The site treated here is a mostly greasy surface with polar interruptions. Leucines, an isoleucine, a valine and an alanine line neighbouring helices, a tryptophan and a threonine sit in an adjoining loop, and a group of lysines stands along one edge. A binder has to cover the nonpolar part closely while still accommodating exposed backbone groups and positive charge. The target was a bacterial nuclear transport factor 2 family protein, possibly one domain of a longer chain, with the sequence MHPNEQLIERFYQSFQKRDADGMAACYHQDVLFSDPVFPDLRGDAARGMWRMLCARGKDLELTFNAVRADDSTGSAHWEARYTFSGSGRKVHNTIDAQFEFRDGKIYRHEDQFDFWRWSRMALGPAGLLLGWTPILRNGVRKKAAKGLADFMAKSR

The binder was a nanobody, a single antibody domain that makes contact mainly through three loops, CDR1, CDR2 and CDR3. Its residues are numbered sequentially along the chain, not by an antibody scheme. The starting sequence was QVQLQESGGGLVQAGGSLRLSCAASGNISRLNVRGWYRQAPGKEREFVASILSDGSTKYADSVKGRFTISRDNAKNTVYLQMNSLKPEDTAVYYCAVVEFTADGELRLELYWGQGTQVTVSS

Everything below, structures and outcomes alike, was computed; nothing was measured in an assay.

In the starting model, CDR3 lay over the helices: Val98 and Phe100 packed against Leu130 and its neighbours, and Leu106 reached Leu136, Gly139 and Val140. CDR1 added Leu31 and Val33, while Ser50, Leu52, Ser56 and Lys58 of CDR2 faced the loop with Trp132 and Thr133. From the framework, Tyr37, Phe47 and Trp112 covered the area around Trp116 and Pro125. Each design was compared with the best sequence so far, called the parent sequence, which changed only when a design ranked above it.

The first design carried L108K in CDR3. In the parent sequence, Leu108 packed on the target's Leu130. Predicted affinity was essentially unchanged, and the parent sequence was kept. Lys108 made no lasting contact with the target, but the binder's Leu106 shifted onto Leu130 and gave up Gly139. That substitution of one leucine for another may be why losing a nonpolar side chain cost so little.

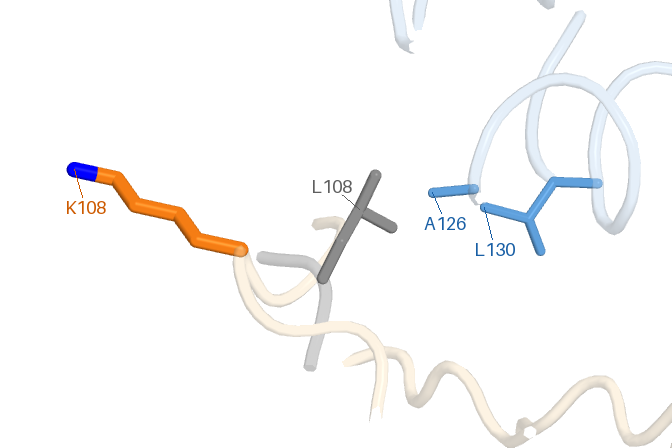
Close-up of L108K, with the old side chain gray, the new one orange and the target's Ala126 and Leu130 blue. These views use one predicted model apiece and draw its polar contacts as dashes; the text goes by what most predictions agree on, which may be fewer bonds.

The next design carried F100Y, also in CDR3. Phe100 packed against Leu130 and Ile135 of the target, near the middle of the greasy surface. Predicted affinity rose by a large margin, and F100Y entered the parent sequence. Tyr100 kept both of those contacts, as its aromatic ring would allow. Elsewhere the model lost hydrogen bonds from Tyr37 to the backbone of Pro125 and from Ser50 to Trp132, along with the packing of Leu52 on Ile135. The listed contacts therefore do not explain the gain; the added hydroxyl is the only chemical difference, and its role remains unclear.

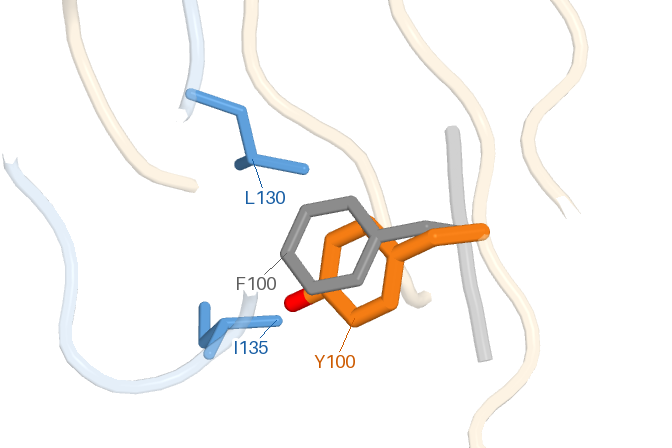
Close-up of F100Y with the target's Leu130 and Ile135.

Two replacements were then made together, L52N in CDR2 and Y100N in CDR3. Leu52 packed on the target's Trp132 and Thr133, and Tyr100 on Leu130 and Ile135. The pair ranked far worse, so neither was carried forward. Asn52 still lay against Trp132 and Thr133, whereas Asn100 had no steady partner on the target. Hydrogen bonds from Tyr37 and Ser50 reappeared, but evidently did not compensate. A small polar side chain is a poor substitute for an aromatic ring on a nonpolar surface, which may account for much of the fall, although the two replacements were not separated.

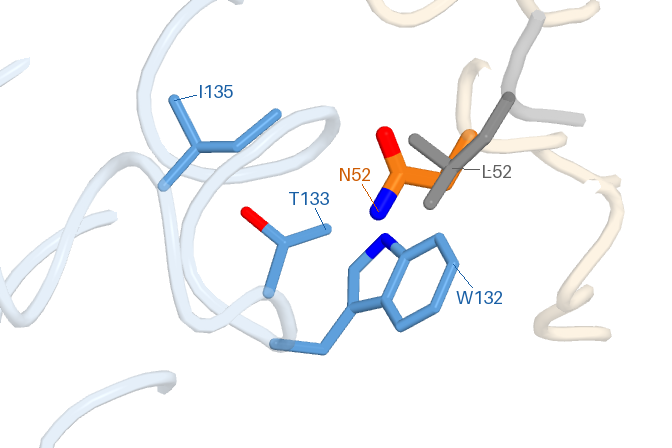
Close-up of L52N with the target's Trp132, Thr133 and Ile135.

V98L enlarged a CDR3 side chain by one carbon. Val98 packed on the target's Ala126 and Leu129. Predicted affinity fell sharply, and the parent sequence stood. Leu98 still touched Ala126 but had exchanged Leu129 for Leu130, while Ser50 and Ser56 gained contacts with Trp132. Since the replacement was just as nonpolar, size is the likelier problem: the longer side chain may not have fitted the space that valine filled.

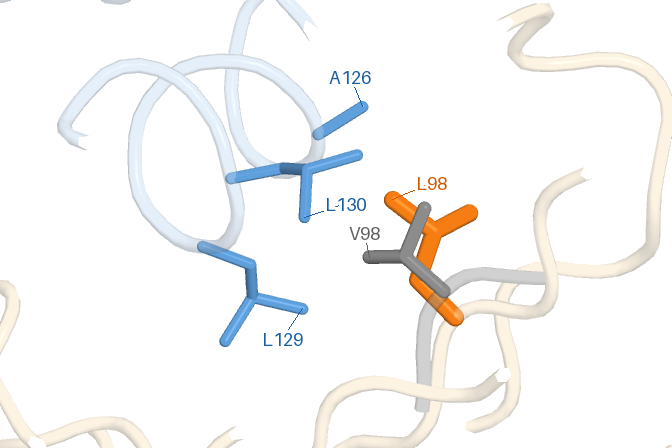
Close-up of V98L with the target's Ala126, Leu129 and Leu130.

In CDR2, S50A removed a single hydroxyl. Ser50 used that group to hydrogen-bond to the backbone of the target's Leu129, and it also packed on Trp132. The design ranked worse and was not kept. Ala50 still packed on Trp132 but could no longer make the hydrogen bond, and a regained bond from Tyr37 to the backbone of Pro125 did not make up the difference. The loss of a polar partner for the target's backbone is the probable reason.

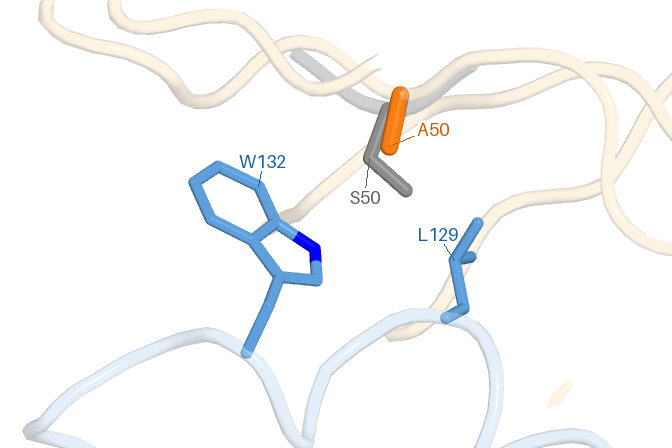
Close-up of S50A with the target's Leu129 and Trp132.

L106I exchanged one nonpolar CDR3 side chain for another of equal size but different branching. Leu106 packed on Gly139 and Val140 of the target. Predicted affinity dropped, and the parent sequence was unchanged. Ile106 settled instead against Leu130 and Leu136, leaving the glycine and valine. With greasiness and size matched, the shape of the side chain is the likeliest cause.

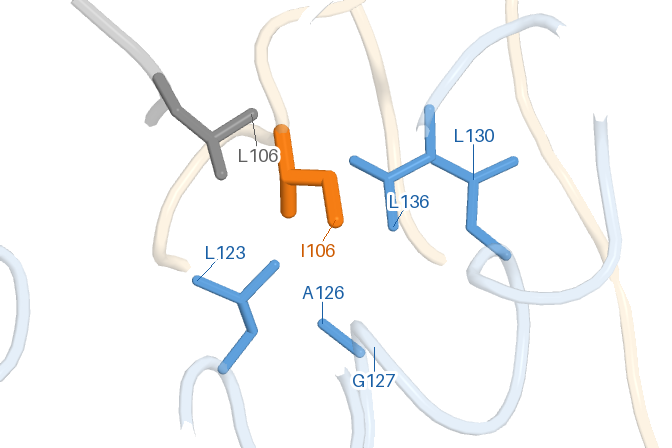
Close-up of L106I, with the old binder laid onto the new pose and the target's Leu123, Ala126, Gly127, Leu130 and Leu136 drawn.

Another design combined T57S in CDR2 with A102V in CDR3. Thr57 only grazed the target's Trp132, and Ala102 had no steady contact. The pair ranked better, and both replacements joined the parent sequence. Ser57 touched Trp132 as lightly as threonine had, while Val102 came within light reach of Ile135 and Lys142. Ser50 also packed on Leu129 and regained its hydrogen bond to Trp132, and Tyr37 again bonded to the backbone of Pro125. The larger nonpolar side chain at position 102 may have helped, but this design could not divide the credit.

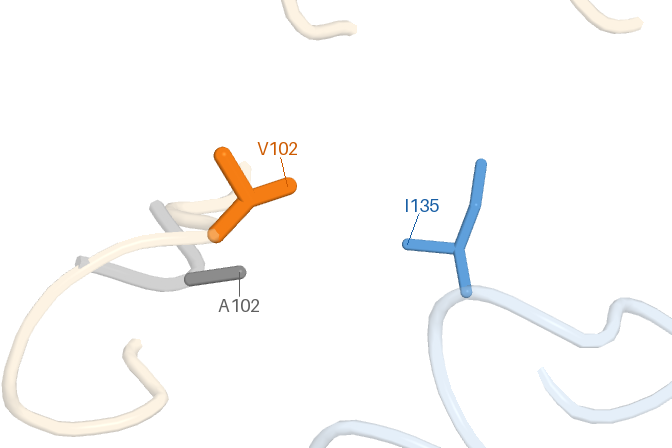
Close-up of A102V with the target's Ile135.

S57T, which restored the earlier threonine, was next paired with E105D in CDR3. Ser57 lightly touched Trp132, and Glu105 lightly touched the target's Lys143. The design ranked worse, and the parent sequence retained Ser57 and Glu105. Thr57 made the same slight contact as serine, while Asp105 made none that lasted. Aspartate has the same charge as glutamate on a shorter side chain, which may explain the missing contact, but not which of the two replacements lowered the rank.

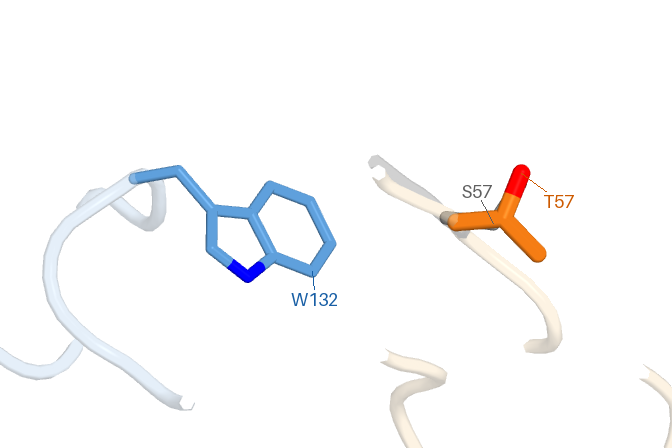
Close-up of S57T with the target's Trp132.

V33F placed an aromatic ring in CDR1. Val33 packed on Leu129 and Leu130 of the target. Predicted affinity fell by a wide margin, and the replacement was dropped. Phe33 kept Leu130, left Leu129 and reached Ile135. Around it, Tyr100 lost its packing on Leu130 while gaining a hydrogen bond to the backbone of Ile135, and Leu52 lost its contact with Ile135. The bulkier ring probably displaced neighbours that had already been sharing this surface.

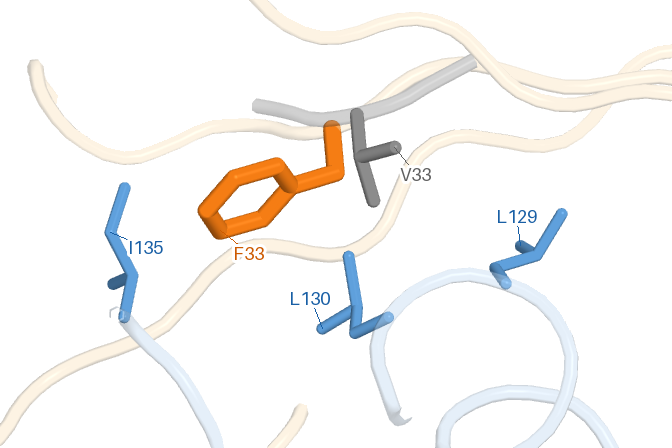
Close-up of V33F with the target's Leu129, Leu130 and Ile135.

G35L affected the end of CDR1, where Gly35, having no side chain, came only lightly against the target's Leu129. The result ranked far worse, and glycine remained. The model did not settle on a reliable placement for this design, so no new contacts can be described. Leucine adds considerable bulk where there had been none, and crowding is a reasonable inference.

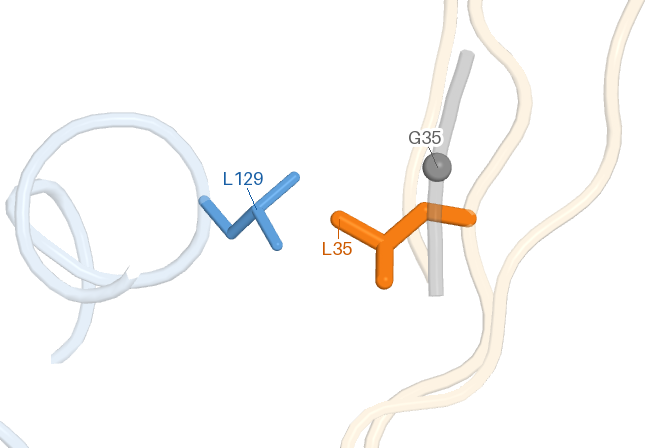
Close-up of G35L with the target's Leu129.

At the start of CDR3, A96P replaced an alanine that also had a light touch on Leu129. Predicted affinity was lower, and the parent sequence kept its alanine. Pro96 actually packed more firmly on Leu129, so contact with the target does not explain the decline. Proline restricts the backbone, and that may have been unfavourable here.

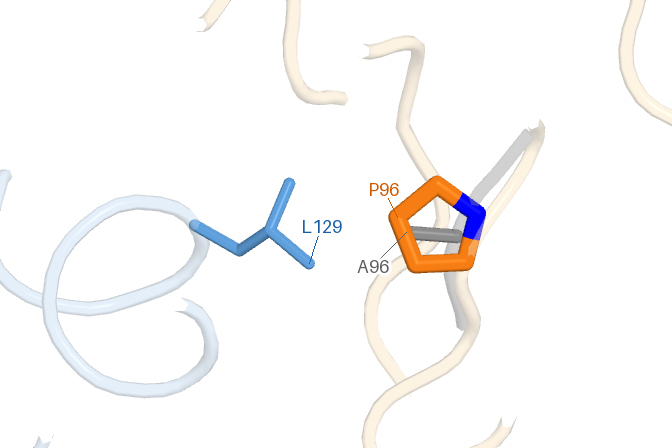
Close-up of A96P with the target's Leu129.

R34K, in CDR1, exchanged one positively charged side chain for another. Arg34 made only slight contact with the target's Leu129. The ranking hardly moved, and arginine stayed. Lys34 touched Leu129 just as lightly, and a salt bridge appeared between the binder's Glu105 and the target's Lys143 without any visible benefit. Keeping the charge at a position with so little contact plausibly left little to change.

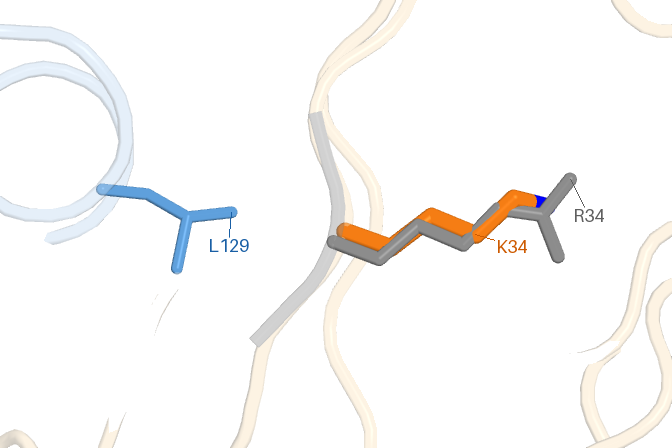
Close-up of R34K with the target's Leu129.

G104E put an acidic side chain into CDR3. Gly104 had no steady contact with the target, though the lysine-rich edge lay nearby. The design ranked better, and Glu104 became part of the parent sequence. It packed on Lys146, while the backbone of Val102 gained a hydrogen bond to Lys142 and Leu106 packed on Lys143. Attraction between the negative glutamate and the positive lysines is the likely source of the improvement.

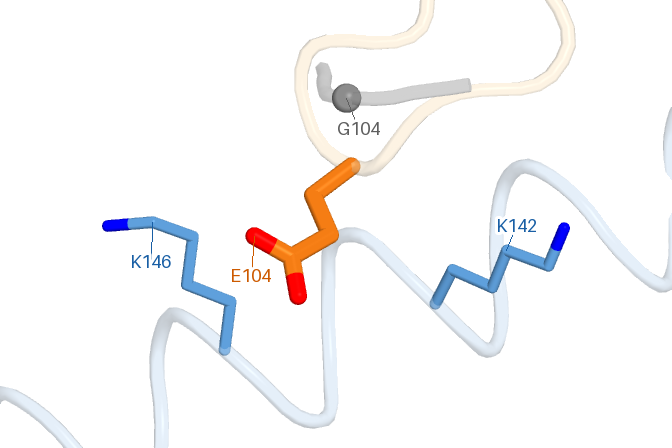
Close-up of G104E, with the old binder laid onto the new pose and the target's Lys142 and Lys146 drawn.

E105D was then tested by itself in this new parent sequence. The backbone of Glu105 hydrogen-bonded to the target's Lys143. Predicted affinity was about level, and glutamate was retained. Asp105 had no steady contact, but the backbone of neighbouring Leu106 took up a hydrogen bond to Lys143, which may have balanced the loss. The result makes E105D a less obvious culprit in its earlier pairing with S57T, although the parent sequence had changed in between.

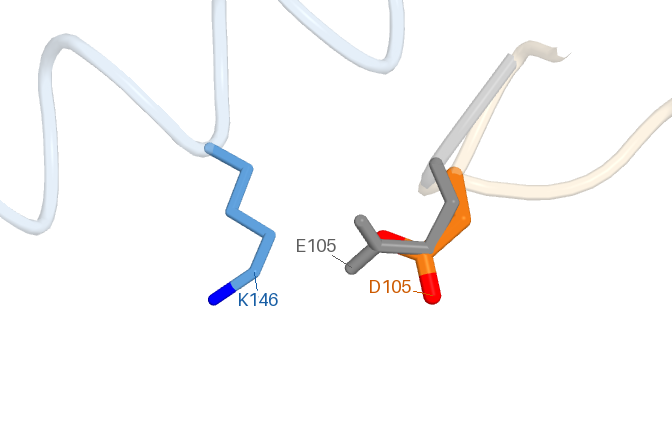
Close-up of E105D with the target's Lys146.

A further design joined Y100W and L108R, both in CDR3. Tyr100 packed on Leu130 and Ile135 of the target, and Leu108 on Ala126 and Leu136. The pair ranked far worse, leaving the parent sequence as it was. No dependable pose emerged, so the new contacts are unknown. Tryptophan is larger than tyrosine, and arginine brings charge to a nonpolar patch; either could have done the harm, and the design does not say which.

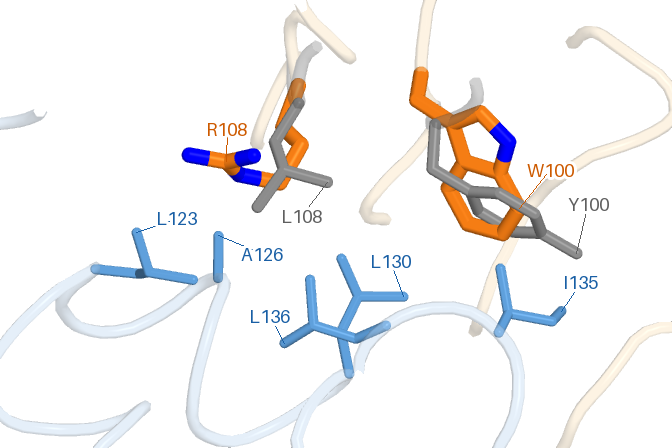
Close-up of Y100W and L108R with the target's Leu123, Ala126, Leu130, Ile135 and Leu136.

The best design overall was thus the one that added G104E to F100Y, T57S and A102V. It ranked far better than the starting sequence, and its interface was modelled with confidence. Its sequence was QVQLQESGGGLVQAGGSLRLSCAASGNISRLNVRGWYRQAPGKEREFVASILSDGSSKYADSVKGRFTISRDNAKNTVYLQMNSLKPEDTAVYYCAVVEYTVDEELRLELYWGQGTQVTVSS

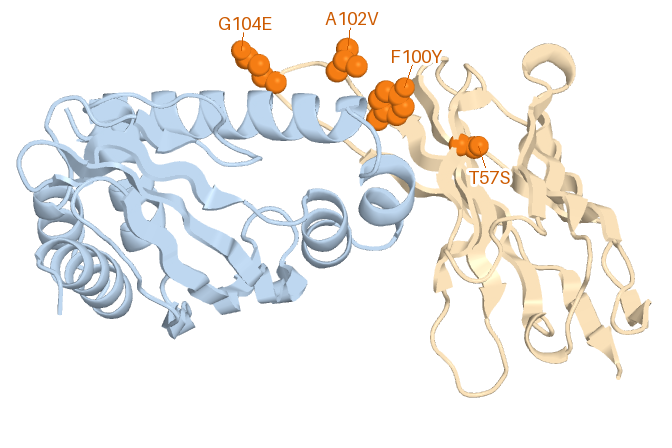
The whole final complex, with the target pale blue, the binder pale orange and the side chains that differ from the start shown as orange spheres.

Taken together, the predictions favor a binder that covers the leucine-rich helices with closely fitted nonpolar side chains and meets the lysine edge with acid. Position 100 asks for an aromatic residue, with tyrosine well ahead of phenylalanine; asparagine and tryptophan appeared only in poor pairs. Valine suits positions 33 and 98, where larger nonpolar side chains were costly, and leucine suits 106 better than isoleucine. Ser50 should keep its hydroxyl, Gly35 its lack of a side chain, and Ala96 should not become proline. Glutamate at 104 is favored beside Lys146, whereas 105 tolerated aspartate when tested alone. Serine at 57 and valine at 102 arrived together, so their separate worth is unsettled. Position 108 accepted lysine in the starting sequence, but arginine was tried only alongside Y100W. Leu52, next to Trp132 and Thr133, was never tested alone, and Tyr37, Phe47, Lys58 and Trp112 were never varied; their modelled contacts are reason to preserve them, not proof that they are needed.